# How one helix meets a mixed face of interleukin-1

How can a small helical protein hold a surface that is greasy in the middle and charged around the edge? The target is a protein annotated as interleukin-1 from Blattodea, the order of cockroaches and termites. The binder is a 68-residue minibinder. No one has measured binding here; the structures and the effects alike come from a structure prediction model.

Target sequence: MFPSVKNPERITARLKNLEQQVYVCVTTDDVGKNKLGTKTRNLDLLSDPELEFTLYFFTSAEANNTKMVLPVHESTKCCLSMSPEKNLELTTLREGDSSSNEVDTLEDPNKITQADSRFFYVKSSGTNIALEAMNGTDANYYLAVSEKNQVVIEESTDSNYPENILFSLDTFQ

Starting binder sequence: RPLTLAEEIDNEMMVYILKFGALGNKYERVAEEGPPGAPEILASIREQLAALFRAFVPAFREFLRRRQ

Structure prediction before any mutation:
């Protein structure tokens, strides 16, 4: 039985792509639509809410002890999700529910499955991470930044995670 | 194959390792960029690293206890 996940461990940080040296961000356009993008840091600012994600950590129920993460953009409460077409999308924690505490109350192992496309396996390389998308049917698809500085999903079978799928964490708080 | 001790530590202590890394990355960035108030920011990061280490010790002792 998978243990309770009330009050999961978490890190609030910025995700800096190692290859492109840009941060993953979420911006809100003039009509209120949230958009995923990348951004360089303004050197005069120590705080930029567009860059801040909270990574909520969970342990796999499959007994492999692989860590999983739910990345939540703090100011918008958007999550990252891989579509069946291998496109990266923004979703919400729960449609029609405005509670920001939904992650803290995840108690049921059935809520943390390989089919939940908002979750990623965390693969470490030193203090850097690669995030492999979970969807129950596909493997080797990772969060990445393209040469055009777009946040994308990329397939990689390289055991030495290429830098376009590696992110350093840079904590603000 | 059985996991090495190092691999077991990575699996069990990953969040601590990543927190240390994130604070270290911030320290390095602030030291290089020299923003206004940098000495105070660096001092605060050193305090956060010390606090994180103090939290890490009992977590690591618990991990070792569970392995028995």
């Amino acid at each position: 039985m998978f243990p309770s996940v009330k009050n999961p461990e978490r890190i609030t940080a910025r995700l800096k792509n190692l290859e492109q040296q840009v941060y993953v961000c979420v911006t809100t356009d003039d009509v209120g639509k949230n958009k995923l993008g990348t951004k360089t840091r303004n050197l005069d600012l120590l705080s930029d809410p567009e860059l801040e994600f909270t990574l909520y950590f969970f342990t796999s129920a499959e007994a492999n002890n692989t860590k999983m993460v739910l990345p939540v953009h703090e100011s918008t409460k958007c999550c990252l999700s891989m579509s069946p077409e291998k496109n990266l999308e923004l979703t919400t924690l729960r449609e029609g529910d405005s509670s920001s505490n939904e992650v803290d109350t995840l108690e049921d192992p059935n809520k943390i499955t390989q089919a939940d496309s908002r979750f990623f396996y965390v693969k470490s390389s030193g203090t850097n991470i690669a995030l492999e998308a979970m969807n129950g049917t596909d493997a080797n698809y990772y969060l990445a930044v393209s040469e055009k500085n777009q946040v994308v999903i990329e397939e990689s079978t390289d055991s030495n995670y290429p830098e376009n799928i590696l992110f350093s964490l840079d904590t603000f708080q | 194959r059985p996991l090495t001790l190092a691999e077991e530590i990575d699996n069990e202590m990953m969040v601590y390792i990543l927190k240390f890394g994130a604070l270290g990355n911030k320290y390095e960035r602030v030291a290089e960029e020299g923003p206004p108030g940098a000495p105070e920011i660096l001092a605060s990061i050193r305090e956060q690293l010390a606090a994180l280490f103090r939290a890490f010790v009992p977590a690591f002792r618990e991990f070792l206890r569970r392995r028995q």

The target's nonpolar centre includes Ile11, Phe57, Ile129 and Leu169. Around it lie charged residues, among them Glu9, Arg14, Arg41, Lys67 and Asp170, and stretches of exposed backbone. The binder answers mostly with helix 1. Its Met14, Val15 and Leu18 face the nonpolar centre, while Arg29 and Glu33 face the charged rim. Each design below carries two mutations and is compared with the best design so far, which at first is the starting binder.

## The far end of helix 1 and the charged rim

Problem: Binder residues 29 and 33 sit near the end of helix 1, facing target charges. What happens with Arg29 to Phe and Glu33 to Lys?

Solution: The design scores about level with the starting binder, which remains the best design so far. Arg29 had a salt bridge with target Asp170 and lay against Arg41, with the like charge of Arg14 nearby. Phe29 rests on Arg41 and Leu43 instead. Glu33 gives up its salt bridge with Arg41, and Lys33 touches Leu43. Perhaps the new nonpolar contacts make up for the lost charge pairs.

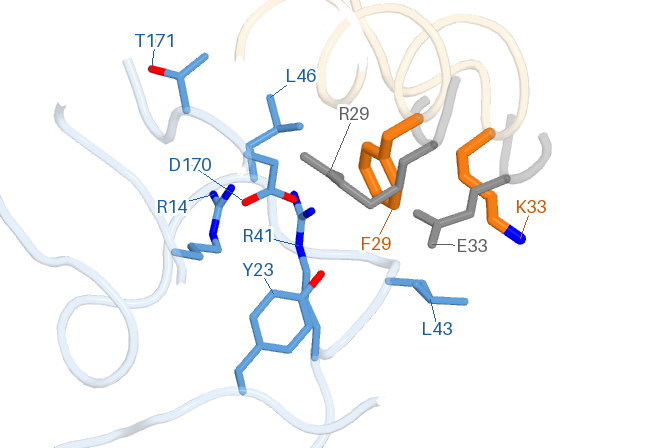
Arg29 to Phe and Glu33 to Lys, with the old side chains gray, the new ones orange and target residues including Arg14, Arg41, Leu43 and Asp170 blue. Dashes in these pictures mark polar contacts in a single prediction; only those that persist from model to model count as bonds in the text.

Problem: Ala22 is a small residue midway along helix 1. Can it become Arg, with Glu33 to Tyr in the same design?

Solution: This design is far inferior by the score, and the best design so far stands. Ala22 had nestled against target Leu169 and Thr171, and Glu33 had paired with Arg41. The model places the new binder too uncertainly for its contacts to be read. A large, charged Arg22 may suit the nonpolar Leu169 badly, but the two mutations are not separated.

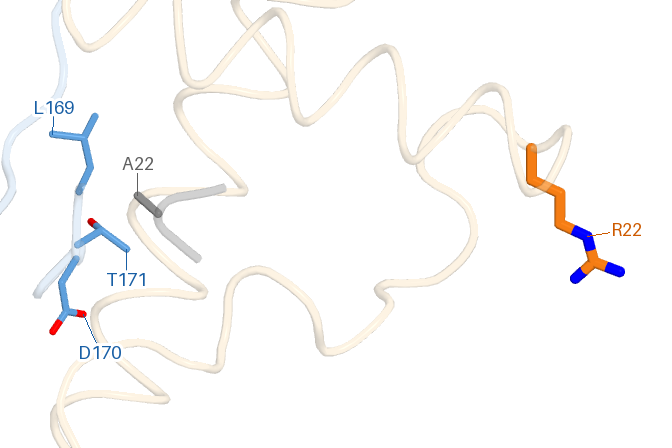
Ala22 to Arg, laid onto the earlier design's pose, with target Leu169, Asp170 and Thr171.

Problem: Lys19 and Leu23 lie one helical turn apart. Does the site accept Lys19 to Gln and Leu23 to Ala?

Solution: The pair is predicted to diminish binding severely, so neither mutation is kept. Lys19 had lain along target Ile11, and Leu23 against Thr171. No dependable placement emerges for the new design. One possible reason is that Ala23 offers less nonpolar surface than Leu.

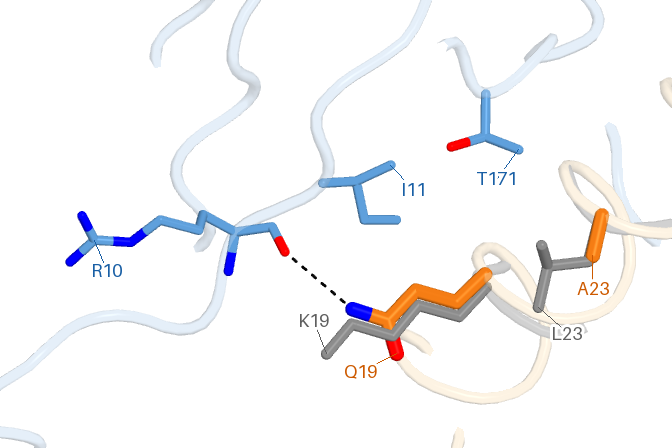
Lys19 to Gln and Leu23 to Ala, with target Arg10, Ile11 and Thr171.

Problem: What if residue 22 grows but stays nonpolar, and residue 26 keeps its positive charge? The mutations are Ala22 to Ile and Lys26 to Arg.

Solution: Predicted binding hardly moves, and the starting binder is still the one to beat. Ile22 keeps Ala22's contacts with target Leu169 and Thr171. Lys26 had touched Thr171 and hydrogen-bonded to the backbone of Phe172, whereas Arg26 lies against Gln173. Both replacements preserve the general character of the originals, which may be why little changes.

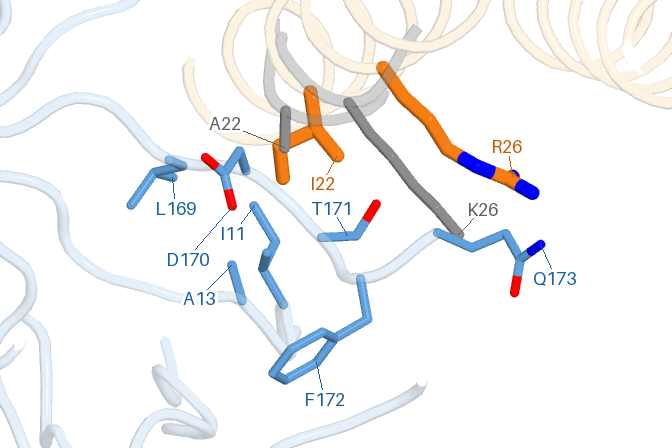
Ala22 to Ile and Lys26 to Arg, with target residues including Leu169, Thr171, Phe172 and Gln173.

## The nonpolar centre

Problem: Leu and Ile contain the same atoms in different shapes. Can Leu18 and Leu23 both become Ile?

Solution: The design is inferior by the score and is set aside. Leu18 had reached target Ile11, Phe57, Thr127, Ile129 and Leu169; Ile18 keeps only Phe57 and Ile129. Ile23 is left with only a faint contact to Thr171, and the unchanged Val15 loses Ile11. Lys19 does gain a salt bridge with Glu9, and Asn11 a hydrogen bond to the backbone of Asn64. The branched side chains probably fill this surface less well.

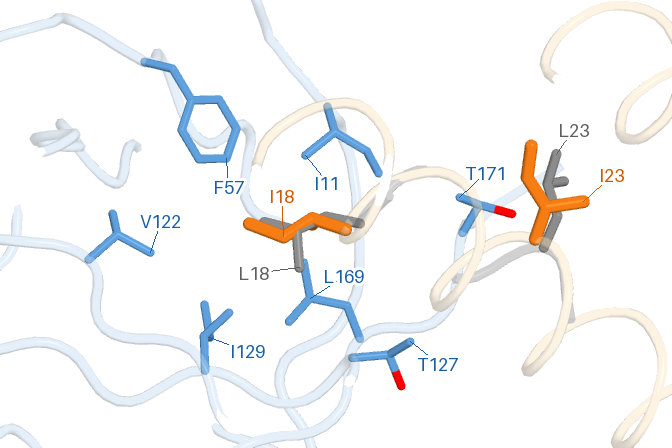
Leu18 to Ile and Leu23 to Ile, with target residues including Ile11, Phe57, Ile129, Leu169 and Thr171.

Problem: Met14 is a flexible nonpolar residue, and Gly21 has no side chain. What do Met14 to Leu and Gly21 to Glu do?

Solution: Together they are expected to hurt badly, and the earlier binder is retained. Met14 had covered target Lys67 and Val122, while Gly21 was only marginally in contact with Thr127 and Leu169. The new pose is too uncertain to interpret. Since Leu14 remains nonpolar, the bulk and negative charge of Glu21 may be the larger problem, though this is not tested alone.

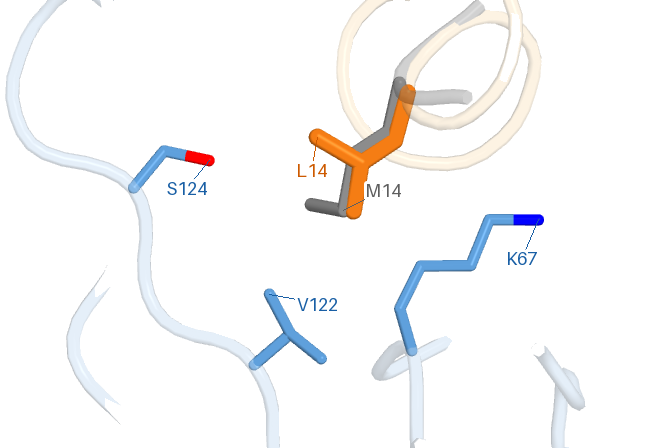
Met14 to Leu, with target Lys67, Val122 and Ser124.

Problem: Would aromatic rings serve the first turns of helix 1? The mutations are Asn11 to Tyr and Val15 to Phe.

Solution: By the score this is a near tie, and the best design so far does not change. Asn11 had scarcely met target Asn65 and Lys67; Tyr11 lies along Lys67 and hydrogen-bonds to its backbone. Phe15 keeps Val15's contacts with Glu9, Ile11 and Phe57 and adds Arg10. In exchange, Met14 leaves Lys67 for Ser124, and Leu18 loses Leu169. The gains and losses may roughly cancel.

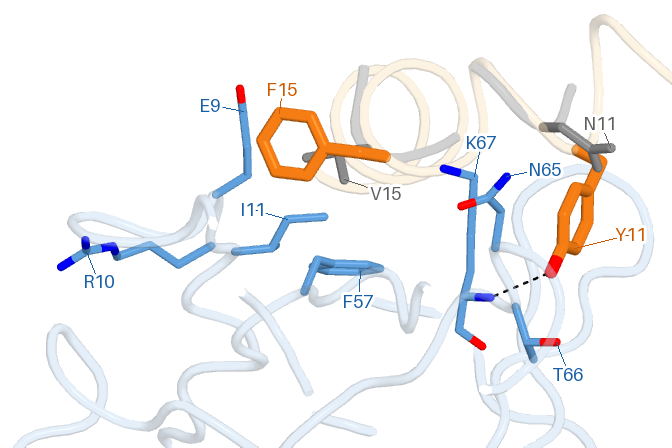
Val15 to Phe and Asn11 to Tyr, with target residues including Glu9, Ile11, Phe57 and Lys67.

Problem: Residues 23 and 26 both face the strand end around target Thr171. Can they be small and polar, with Leu23 to Ser and Lys26 to Asn?

Solution: The model expects a heavy loss, and the mutations go no further. Leu23 had rested on Thr171; Lys26 had touched it too and hydrogen-bonded to the backbone of Phe172. With the new binder poorly placed, no replacement contacts can be trusted. Ser23 lacks the nonpolar surface of Leu, which may contribute.

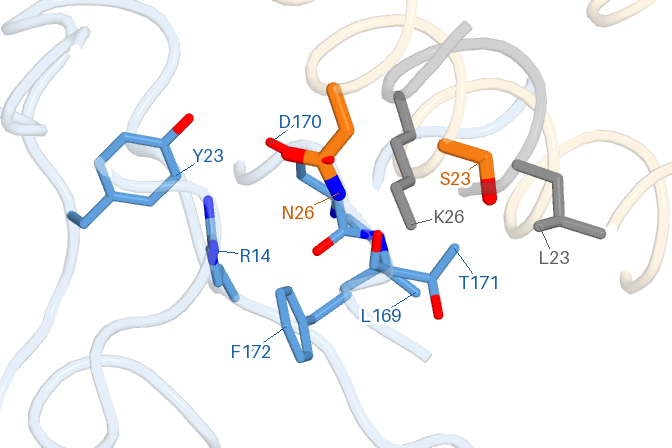
Lys26 to Asn and Leu23 to Ser, laid onto the earlier design's pose, with target residues including Leu169, Thr171 and Phe172.

Problem: How much does the helix backbone matter? Here Gly21 to Pro is joined by Glu33 to Tyr.

Solution: The design is far inferior by the score, leaving the starting binder in place. Gly21 had made only slight contact with target Thr127 and Leu169, and Glu33 had held a salt bridge with Arg41. Again the predicted pose is unreliable. Proline tends to disrupt a helix when placed inside it, so Pro21 is a plausible cause, but Tyr33 cannot be excluded.

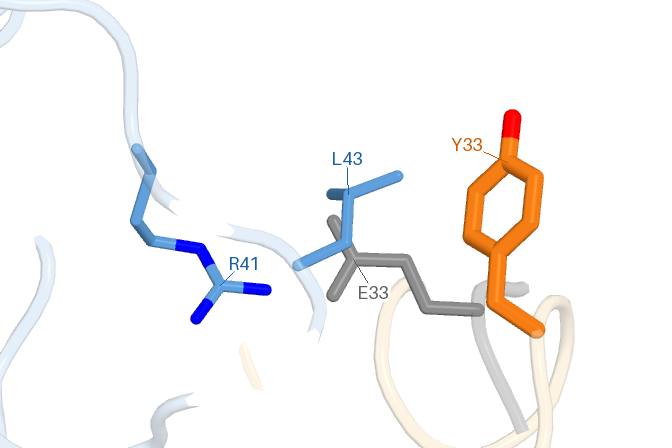
Glu33 to Tyr, laid onto the earlier design's pose, with target Arg41 and Leu43.

## The N-terminal loop and the strand backbones

Problem: Leu3 lies in the loop before helix 1, without a steady target contact. What follows from Leu3 to Trp and Lys19 to Arg?

Solution: This design is predicted to boost binding and becomes the best design so far. Trp3 now meets target Asn64. Arg19 keeps Lys19's contact with Ile11 and adds a hydrogen bond to the backbone of Arg10. Asn11, though unchanged, gains hydrogen bonds to the backbones of Asn65 and Lys67, while Ala22 loses Thr171. The larger Trp and the still positive Arg may both help, but their shares are unknown.

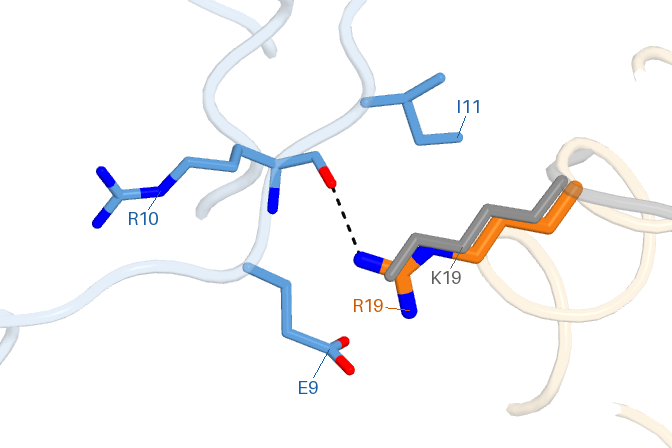
Lys19 to Arg, with target Glu9, Arg10 and Ile11.

Problem: With Trp3 and Arg19 in place, can the start of helix 1 take Asn11 to Thr and Met14 to Gln?

Solution: The change is expected to hurt, so Asn11 and Met14 stay. Asn11 loses both backbone hydrogen bonds, to target Asn65 and Lys67, and Thr11 touches Phe57 instead. Gln14 keeps Val122 and hydrogen-bonds to Ser124, but gives up Met14's contact with Lys67. Other gains appear, including a salt bridge from Arg19 to Glu9. The shorter Thr11 may simply not replace what Asn11 did.

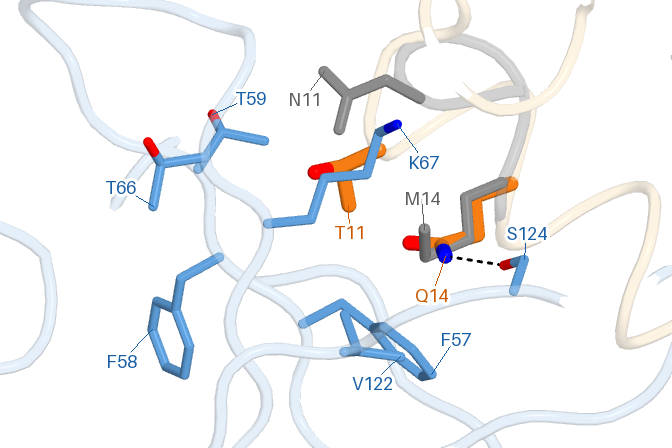
Met14 to Gln and Asn11 to Thr, with target residues including Phe57, Lys67, Val122 and Ser124.

Problem: Does a polar residue suit position 15 if position 26 changes as well? The mutations are Val15 to Ser and Lys26 to His.

Solution: The score drops a long way, and the best design so far holds. Val15 had covered target Glu9, Ile11 and Phe57; Ser15 contacts only Glu9, with a hydrogen bond. His26 actually gains contacts, adding Thr171 and Phe172 to Lys26's Gln173, with a hydrogen bond to Thr171. The loss of nonpolar surface at residue 15 is the likelier reason, although the pair is not separated.

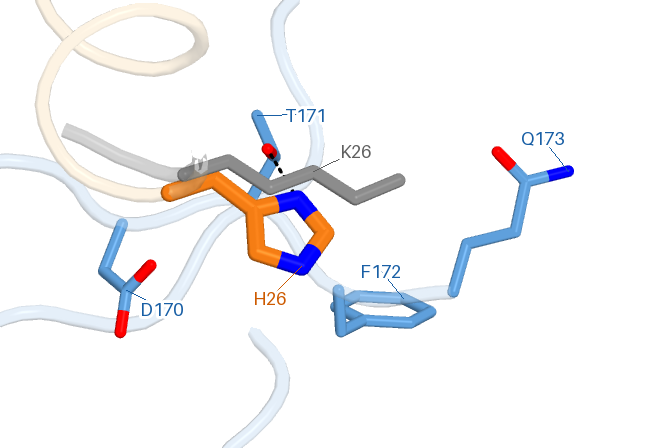
Lys26 to His, with target Asp170, Thr171, Phe172 and Gln173.

Problem: Asp10 is negative and opens helix 1, while Ile41 belongs to helix 2, at the interface's edge. What do Asp10 to Lys and Ile41 to Met do?

Solution: The design is superior by the score, and both mutations are carried forward. Asp10 had only grazed target Ser124; Lys10 hydrogen-bonds to its backbone. Ile41 had been just within reach of Gln173, and Met41 has no steady contact. Lys26 also loses its contact with Gln173. The longer, positive Lys10 may account for the gain, but Met41 came with it.

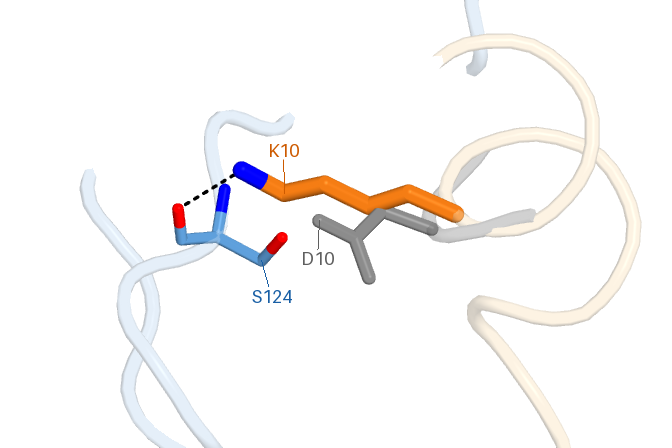
Asp10 to Lys, with target Ser124.

Problem: Could polar groups do more at both ends of the contact? Trp3 to Arg changes the loop, and Lys26 to Thr the far part of helix 1.

Solution: Predicted binding improves again, making this the best design so far. Arg3 keeps Trp3's contact with target Asn64 and adds a hydrogen bond to its backbone. Lys26 had hydrogen-bonded to the backbone of Gln173; Thr26 bonds to both the backbone and the side chain of Thr171. Arg29 gains Arg41 and Glu33 gains Leu43, while Asn11 loses the backbone of Lys67 and Leu18 loses Leu169. The added polar contacts may outweigh those losses.

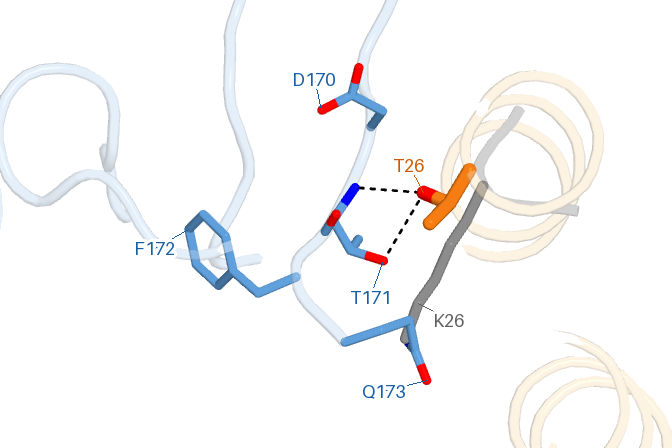
Lys26 to Thr, with target Asp170, Thr171, Phe172 and Gln173.

Problem: Ile17 sits beside the target loop at Gly126 and Thr127, barely in contact. What if it becomes Arg, while Thr26 returns to Lys?

Solution: The pair is predicted to diminish binding greatly, and Ile17 and Thr26 are kept. Yet Arg17 hydrogen-bonds to target Ser124 and to the backbone of Gly126, and Arg19 gains a salt bridge with Glu9. Lys26 loses Thr26's hydrogen bonds but touches Thr171, Phe172 and Gln173. These contacts do not explain so large a fall.

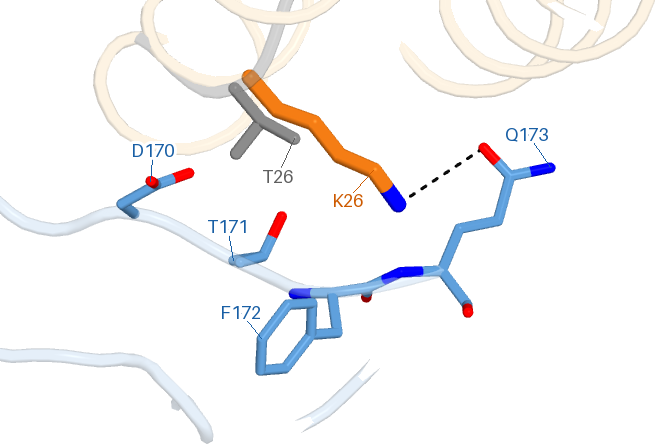
Thr26 to Lys, with target Asp170, Thr171, Phe172 and Gln173.

The overall best is therefore the design with Arg3, Lys10, Arg19, Thr26 and Met41, far superior to the starting binder by the score. Its modelled interface is confident.

Final binder sequence: RPRTLAEEIKNEMMVYILRFGALGNTYERVAEEGPPGAPEMLASIREQLAALFRAFVPAFREFLRRRQ

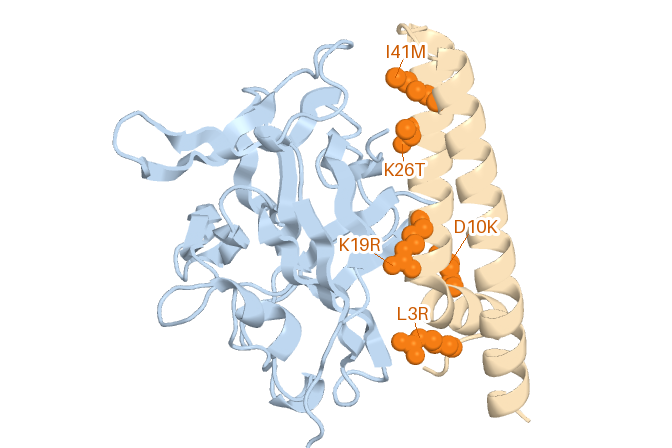
The whole final complex, with the target pale blue, the binder pale orange and the side chains that differ from the start shown as orange spheres.

## What this target wants from a binder

The predictions favor a nonpolar core on helix 1. Leu18 serves better than Ile in the one pairing tried. Position 15 tolerates Val or Phe, while Ser appears only in a much weaker design. Met14 is worth keeping, since designs with Leu or Gln there lose ground. Leu23 looks similar: Ala, Ser and Ile all appear in weaker designs, always beside another mutation.

Around that core, the predictions favor side chains that reach the target's backbone: Arg3 at Asn64, Asn11 at Asn65, Arg19 at Arg10 and Thr26 at Thr171. Lys10 belongs near Ser124, where the final model shows contact but no longer a hydrogen bond. Asn25 adds a hydrogen bond to the backbone of Leu169 and is never varied.

Position 22 should stay nonpolar, as Ala or Ile. Gly21 is best left alone, since both Glu and Pro there accompany large losses. Tyr33 also appears in two much weaker designs, each with another suspect mutation. The salt bridges of Arg29 and Glu33 look useful but not essential, because replacing both leaves the score about level. Extra contacts alone are no guarantee, as Arg17 with Lys26 shows.